Student: The site's most distinctive residue is a loop arginine flanked by a lysine and another arginine. The target is an N-acetylmuramoyl-L-alanine amidase from Alphaproteobacteria, and the design is a 93-residue minibinder.

Target sequence: MGEPRTWQFDLPASETPADGDLPERWYPGIRESWDKCTSTRLYDPIEGIRAVVIHGTAGSSSSGAVSVMHQGKASFHWLVPDENEEAHGEHVWACAPETRAAWHVRNDKSHPDVWNGENKVNHFSLGIEVVNAQDLRDPFSEWQVEITAAIVRYCWLKYPNLRHVVTHAKLDPKRRSDPTKLFPWDRFKALVLEGGNPRRLASERIEDLEGGYALYG

Starting binder: MKDLEEKRENFKNPESKKIFKEIWDKLMKTYNDFLETGEEAPPEEYVYLYKFIKEKSKKIKDKEERLDVFAIGILIRNRIIKKVDYYLMRKNN

The two are predicted to dock like this:
Amino acid sequence: MGEPRTWQFDLPASETPADGDLPERWYPGIRESWDKCTSTRLYDPIEGIRAVVIHGTAGSSSSGAVSVMHQGKASFHWLVPDENEEAHGEHVWACAPETRAAWHVRNDKSHPDVWNGENKVNHFSLGIEVVNAQDLRDPFSEWQVEITAAIVRYCWLKYPNLRHVVTHAKLDPKRRSDPTKLFPWDRFKALVLEGGNPRRLASERIEDLEGGYALYG
Amino acid sequence: MKDLEEKRENFKNPESKKIFKEIWDKLMKTYNDFLETGEEAPPEEYVYLYKFIKEKSKKIKDKEERLDVFAIGILIRNRIIKKVDYYLMRKNN
């Protein structure tokens, strides 16, 4: 599984978006969980943010993903629902406060391409969870990809040292595969960097990029 | 985890049921070993488990059940990894 574990692009400091409108909305009732599933950051909460990490929930619902925060087991800053979820769809949910570290990457994981191999990624990063089954049979919708890119652009505008956009799979490549090869990374990258459709970034062939899983499906 | 074990009952082919059980037992052994010892398997074990799921599921002749067993095997592996992470994140934070 090479593709997700190699996926990263960096945000150029000189090309910060001029505008990044994103209606922030707290997930209902989430504030009561913050103390039990987040940590005080080791770094400045504005200048110390260096990375955004892309995750998949491995579940089909926003409420299921948020229940993990309520249980004090893990956390993330942003949740992108399946847009067809009845009460939760077509919303962009803020979950953990960005001033605090969310619990979304194991503390001993690092990669040389992400802030020179610094560990404790949670302390210098933001976690975005996208609702997806992660069973290699659940494609991401264009809406989900557009919203995920909008969140990244919004964060890029806010954090002067934000550079790395990276997958969980790259940080933890032997164990984690999220967001999986079904996440349209090239399209996502184009939406973040250019705000449009990237004709020149289209893959040569899907079969060459997908590997064994696509051959089964 | 019991919801995933119950999916075995959806298979009609005895070969598929047998292979699903082999995958289930292998994955649950890794998880149960963690619960009993508190020591996480080395990362290479998770690479091996992925390959094990892939190679076992390929032996299923029925294409639909082959794809289902593979997908569910990956879900079990993913869920085990997340459950281990929940324990260790709570403990270490």

How do they meet?

Tutor: The binder's third and fourth helices, helped by loop residue Glu40, face that arginine, Arg175, and the surrounding target loops. All structures and binding changes here are computed rather than measured. Each step is compared with the reference, the best design so far.

Student: Is the binder's Asn92Glu variant predicted to bind worse than the starting design?

Tutor: No, better, and it becomes the reference. Near the end of helix 4, asparagine only grazes the target's Asn107. Glutamate rests against that residue, hydrogen bonds with its backbone and forms a salt bridge with the target's Arg106. The added negative charge probably suits this basic loop.

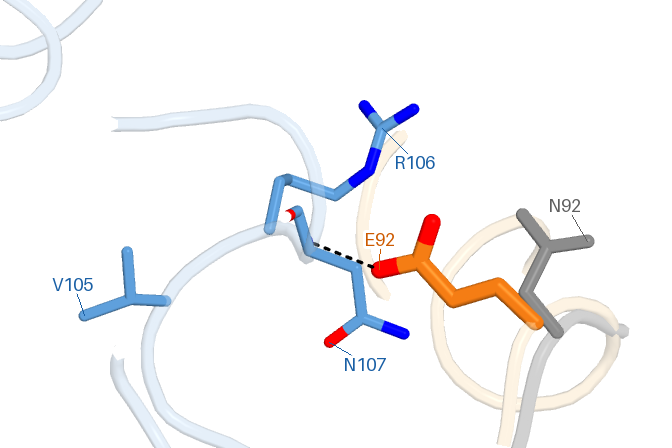
Asn92Glu beside Val105, Arg106 and Asn107, with the old side chain gray, the new one orange and target residues blue. Only one of the repeated predictions is pictured each time, with dashes for its possible hydrogen bonds; some don't hold up in repeat predictions, and the text doesn't count them.

Student: How does predicted affinity change with Asn78Tyr?

Tutor: It falls sharply. This helix 4 asparagine hydrogen bonds to the backbone of the target's Gln134, whereas the tyrosine variant cannot be placed reliably. The ring may be too bulky for the space.

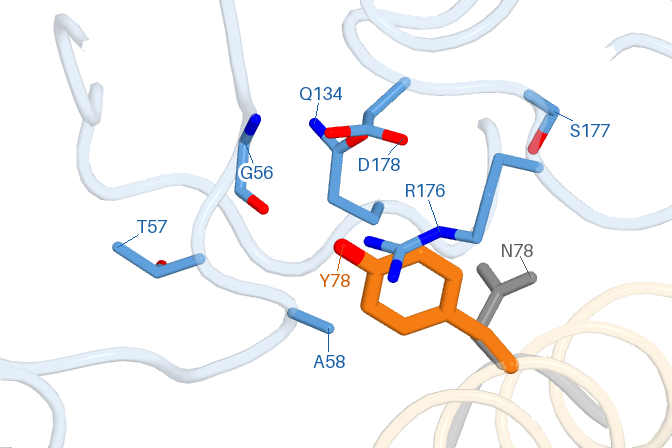
Asn78Tyr laid onto the earlier pose, near target residues Thr57, Gln134, Arg176 and Ser177.

Student: Does Glu40Asp leave predicted affinity intact?

Tutor: Yes, roughly, though the reference stays. Glutamate forms salt bridges with the target's Arg106 and Arg175, which the shorter aspartate hardly reaches. The contacts don't explain why that costs so little.

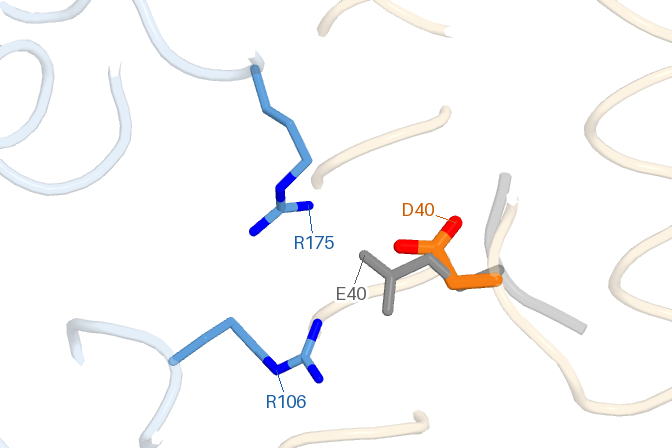
Glu40Asp beside the target's Arg106 and Arg175.

Student: Is Lys54Trp expected to make a weaker or stronger partner?

Tutor: Apparently neither, so lysine stays. Neither side chain keeps a steady hold on the target from this helix 3 position, so the large ring seems to add nothing.

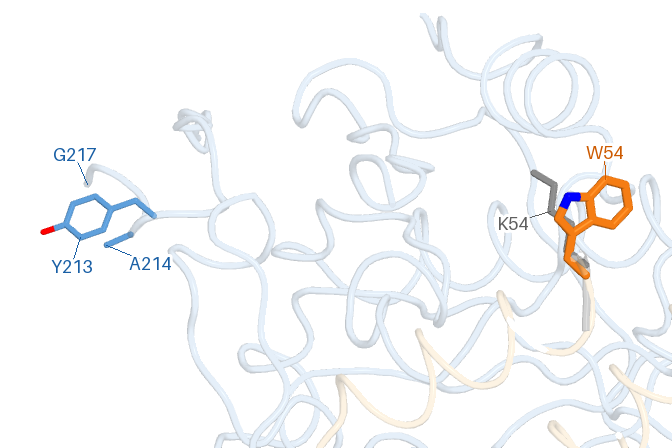
Lys54Trp with the target's Tyr213, Ala214 and Gly217.

Student: Is Tyr50Ser worse than the reference in predicted binding?

Tutor: Yes, worse. This helix 3 tyrosine lies against the target's Leu215 and Tyr216 and hydrogen bonds to the Leu215 backbone. Serine loses all of that, presumably because it is too small to span the gap.

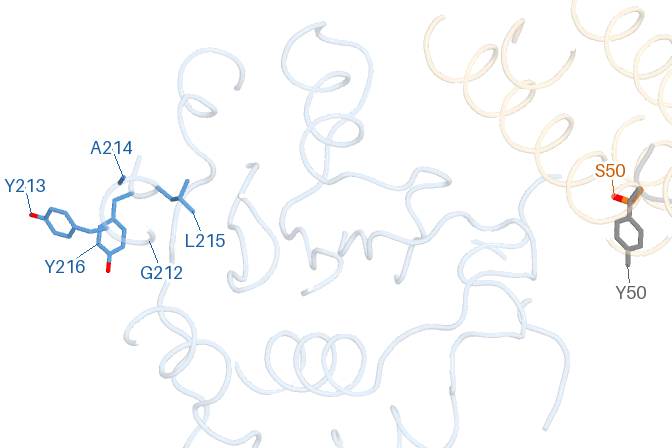
Tyr50Ser near the target's Leu215 and Tyr216.

Student: Describe the change in predicted affinity from Asn78Gln.

Tutor: It holds about steady, and asparagine stays. Glutamine trades the hydrogen bond to the target's Gln134 backbone for bonds to Arg176 and the Arg175 backbone. A slim, flexible amide can apparently find new partners where tyrosine fits poorly.

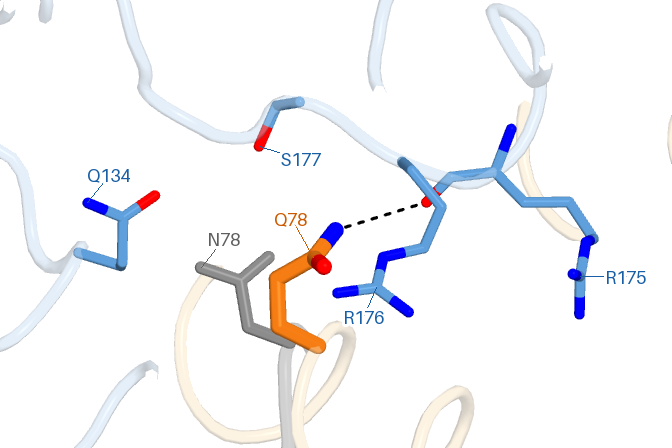
Asn78Gln among the target's Gln134, Arg175, Arg176 and Ser177.

Student: Does computed affinity survive Ile81Ala?

Tutor: It actually increases, and the reference now carries Asn92Glu/Ile81Ala. Both side chains touch the target's Arg175 from helix 4. With alanine, the binder's Arg77 also leans on Arg175, Leu75 meets the target's Gln134, and Ala71 shifts from Asp135 and Arg137 to Leu136, which the binder's Phe70 leaves. The smaller residue may let the helix settle more comfortably.

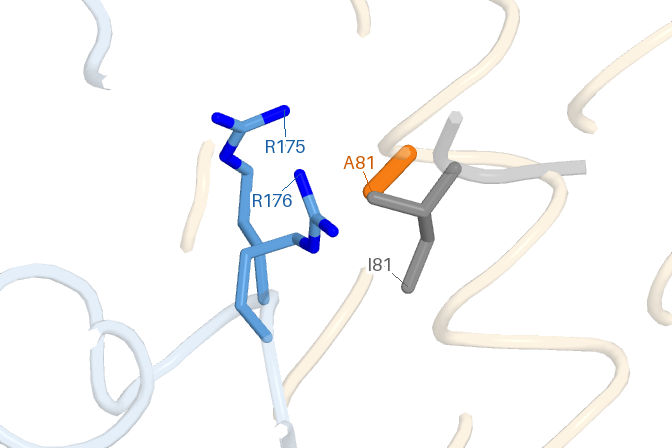
Ile81Ala beside the target's Arg175 and Arg176.

Student: On this reference, is Glu40Asp a weaker or stronger partner in the predictions?

Tutor: Weaker, it appears. Aspartate keeps the salt bridges to the target's Arg106 and Arg175 this time, but the binder's Arg77 no longer leans on Arg175, nor its Arg90 on the target's Trp103. Reaching with a shorter side chain may shift the binder. A substitution that is neutral in one background can be costly in another.

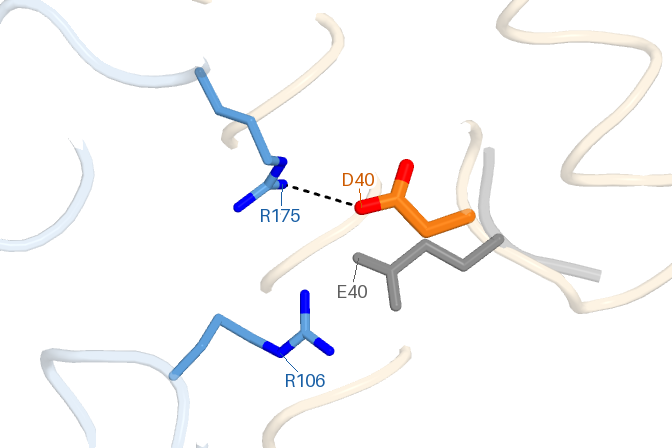
Glu40Asp with target residues Arg106 and Arg175.

Student: Is Glu40Phe predicted to bind worse than the reference?

Tutor: Yes, far worse, and no dependable bound arrangement emerges. Phenylalanine cannot replace the salt bridges to the target's Arg106 and Arg175, which suggests that charge matters here even more than length.

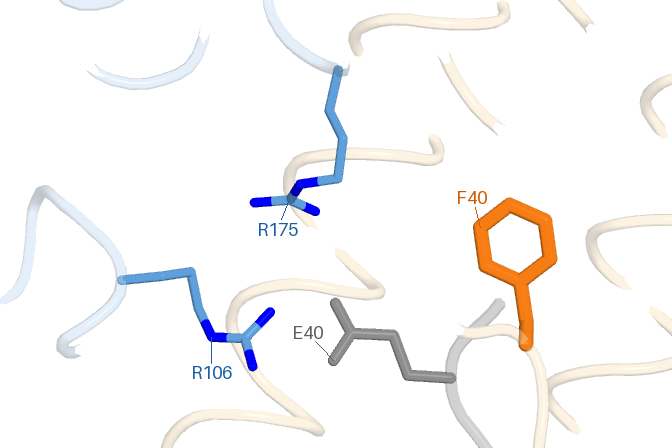
Glu40Phe laid onto the earlier pose, beside the target's Arg106 and Arg175.

Student: What happens to predicted affinity with Glu64Gln?

Tutor: It falls. In the reference, this helix 4 glutamate forms a salt bridge with the target's Arg137. Glutamine is similar in size but neutral, and makes no lasting contact, so the charge is the likely contribution.

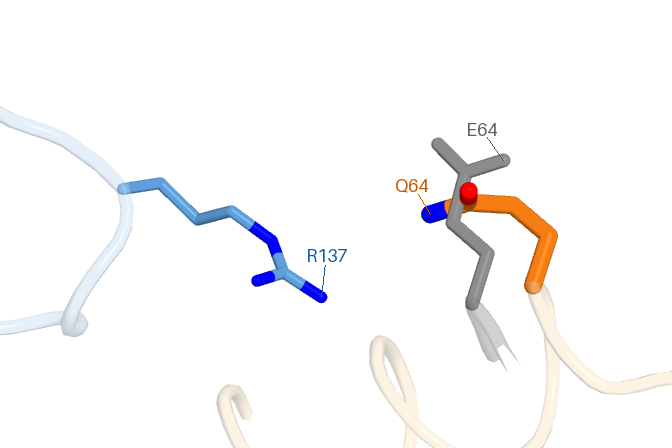
Glu64Gln near the target's Arg137.

Student: Does Ala81Glu preserve modelled affinity?

Tutor: No, it drops steeply. Alanine sits against the target's Arg175, while glutamate meets Arg176 and forms a salt bridge with it. Meanwhile the binder loses the bridge from Glu64 to the target's Arg137, along with the contacts of Ala71 with Leu136 and Leu75 with Gln134. As with isoleucine, a larger residue seems to hold the helix differently, and the new ion pair does not compensate.

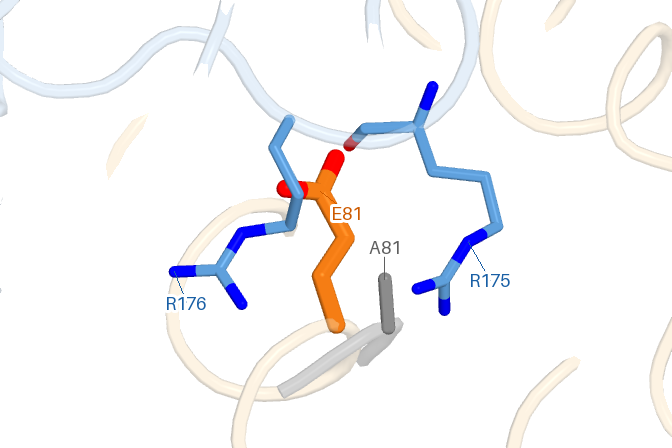
Ala81Glu beside the target's Arg175 and Arg176.

Student: Should we expect a weaker or stronger partner from Glu44Met?

Tutor: A weaker one. The helix 3 glutamate forms a salt bridge with the target's Lys174, and methionine merely lies against it. The binder's Glu64 bridge and Asn78's hydrogen bond to the target's Ser177 backbone also disappear. Nonpolar contact seems a poor replacement for charge here.

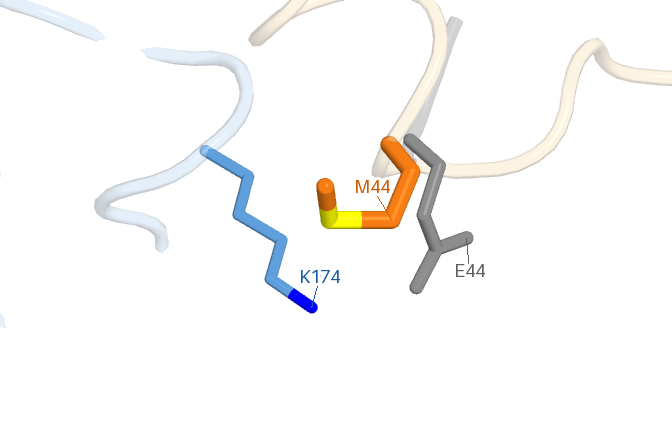
Glu44Met beside the target's Lys174.

Student: Is predicted binding worse with Arg90Tyr?

Tutor: Yes, it is. Late in helix 4, arginine rests on the target's Trp103 and hydrogen bonds to the Gly72 backbone. Tyrosine keeps the tryptophan contact but not the hydrogen bond, which may account for the loss.

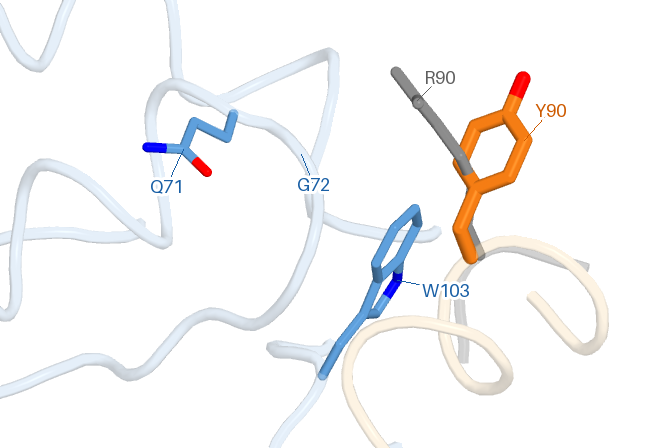
Arg90Tyr with the target's Gln71, Gly72 and Trp103.

Student: How does Asn93Phe affect predicted affinity?

Tutor: It falls a long way. The binder's terminal asparagine touches the target's Trp103, but with phenylalanine the placement of the binder becomes uncertain. A neighbouring tryptophan doesn't guarantee room for another ring, though the contacts leave the cause open.

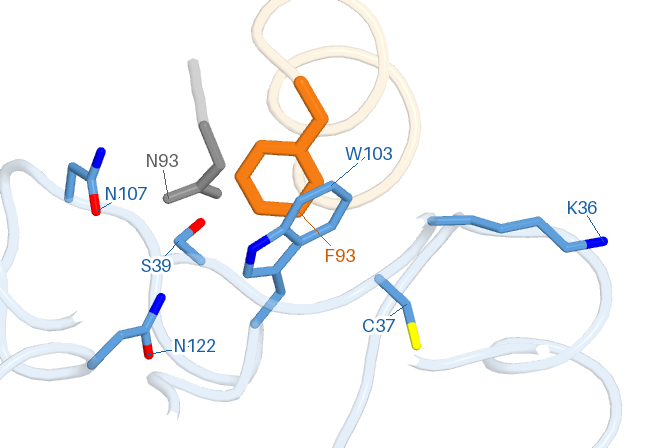
Asn93Phe laid onto the earlier pose, near the target's Ser39, Trp103 and Asn107.

Student: Is predicted affinity intact after Ile74Leu?

Tutor: Yes, it is about the same, and isoleucine stays. On helix 4, isoleucine brushes the target's Ser177 and leucine brushes Leu136. Swapping similar side chains with so little contact plausibly matters little.

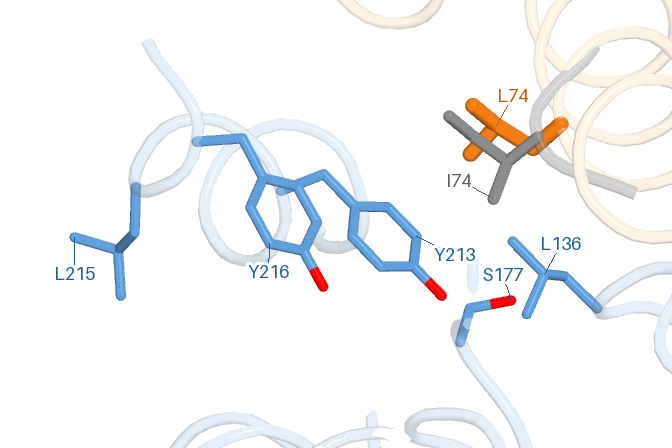
Ile74Leu near the target's Leu136, Ser177 and Tyr216.

Student: Is Glu92Ala modelled as a weaker or stronger partner?

Tutor: Much weaker, it appears, with no trustworthy complex. Alanine removes the side chain that pairs with the target's Arg106 and engages Asn107. The starting design is placed without that salt bridge, so its loss may not be the whole explanation.

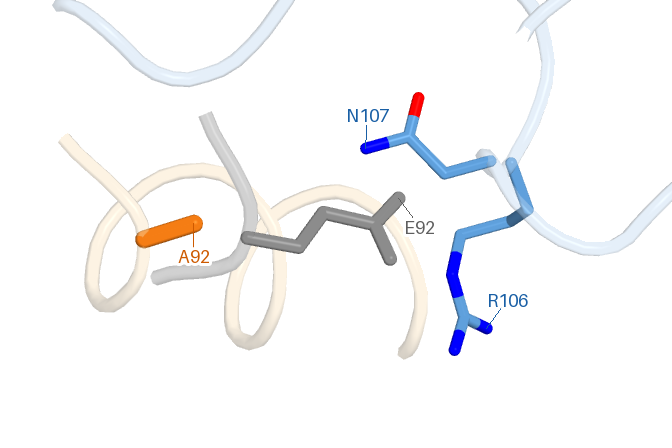
Glu92Ala laid onto the earlier pose, beside the target's Arg106 and Asn107.

Student: Is Glu40Arg expected to bind worse than the reference?

Tutor: Yes, far worse, and its position on the target is unresolved. A positive charge replaces the acid that bridges to the target's Arg106 and Arg175, so repulsion is likely. Of the residues tried here, only the acids give a credible complex.

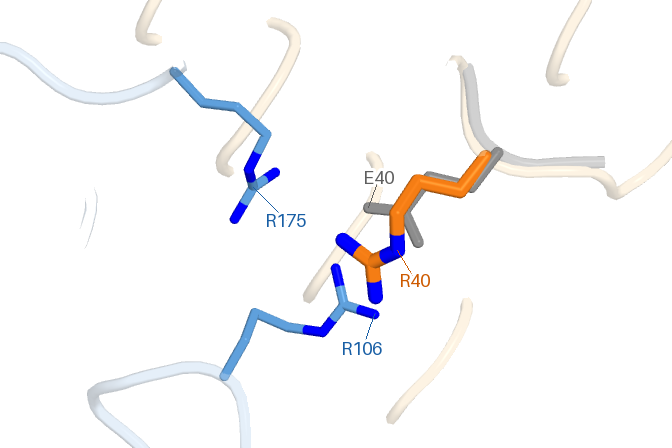
Glu40Arg laid onto the earlier pose, beside the target's Arg106 and Arg175.

Student: Which design is best overall?

Tutor: Asn92Glu/Ile81Ala, which is predicted to bind far better than the start and has a confidently modelled interface.

Its sequence: MKDLEEKRENFKNPESKKIFKEIWDKLMKTYNDFLETGEEAPPEEYVYLYKFIKEKSKKIKDKEERLDVFAIGILIRNRIAKKVDYYLMRKEN

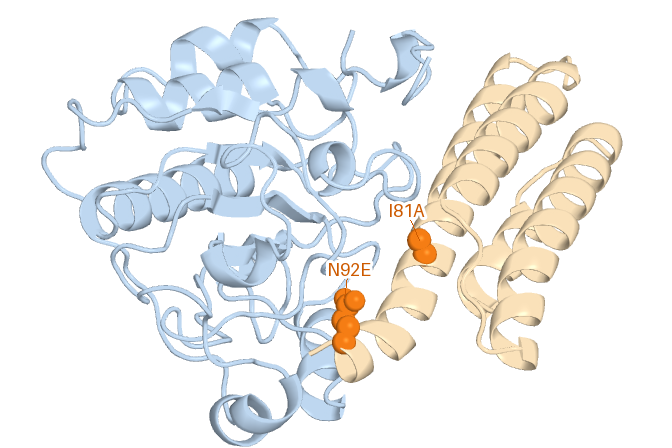
The final complex, with the target pale blue, the binder pale orange and the side chains that differ from the start as orange spheres.

Student: What does this target want from a binder?

Tutor: The predictions favor acids facing its basic residues: binder Glu40 at Arg106 and Arg175, Glu44 at Lys174, Glu64 at Arg137 and Glu92 at Arg106. The binder's Asp68 and Asp85 also form salt bridges, while Tyr86 and Met89 cover the target around Val68 and Trp103, though no step tests those positions.

Shape matters too. The predictions favor a small residue at binder position 81, an amide at 78, tyrosine at 50 against the target's Tyr216, and arginine at 90, where it reaches both Trp103 and the Gly72 backbone. Positions 54 and 74 tolerate the substitutions tried. The changes to avoid are removing or reversing the tested negative charges, putting bulky rings at 78 or 93, and placing glutamate at 81, where a new salt bridge comes with lost contacts along the helix.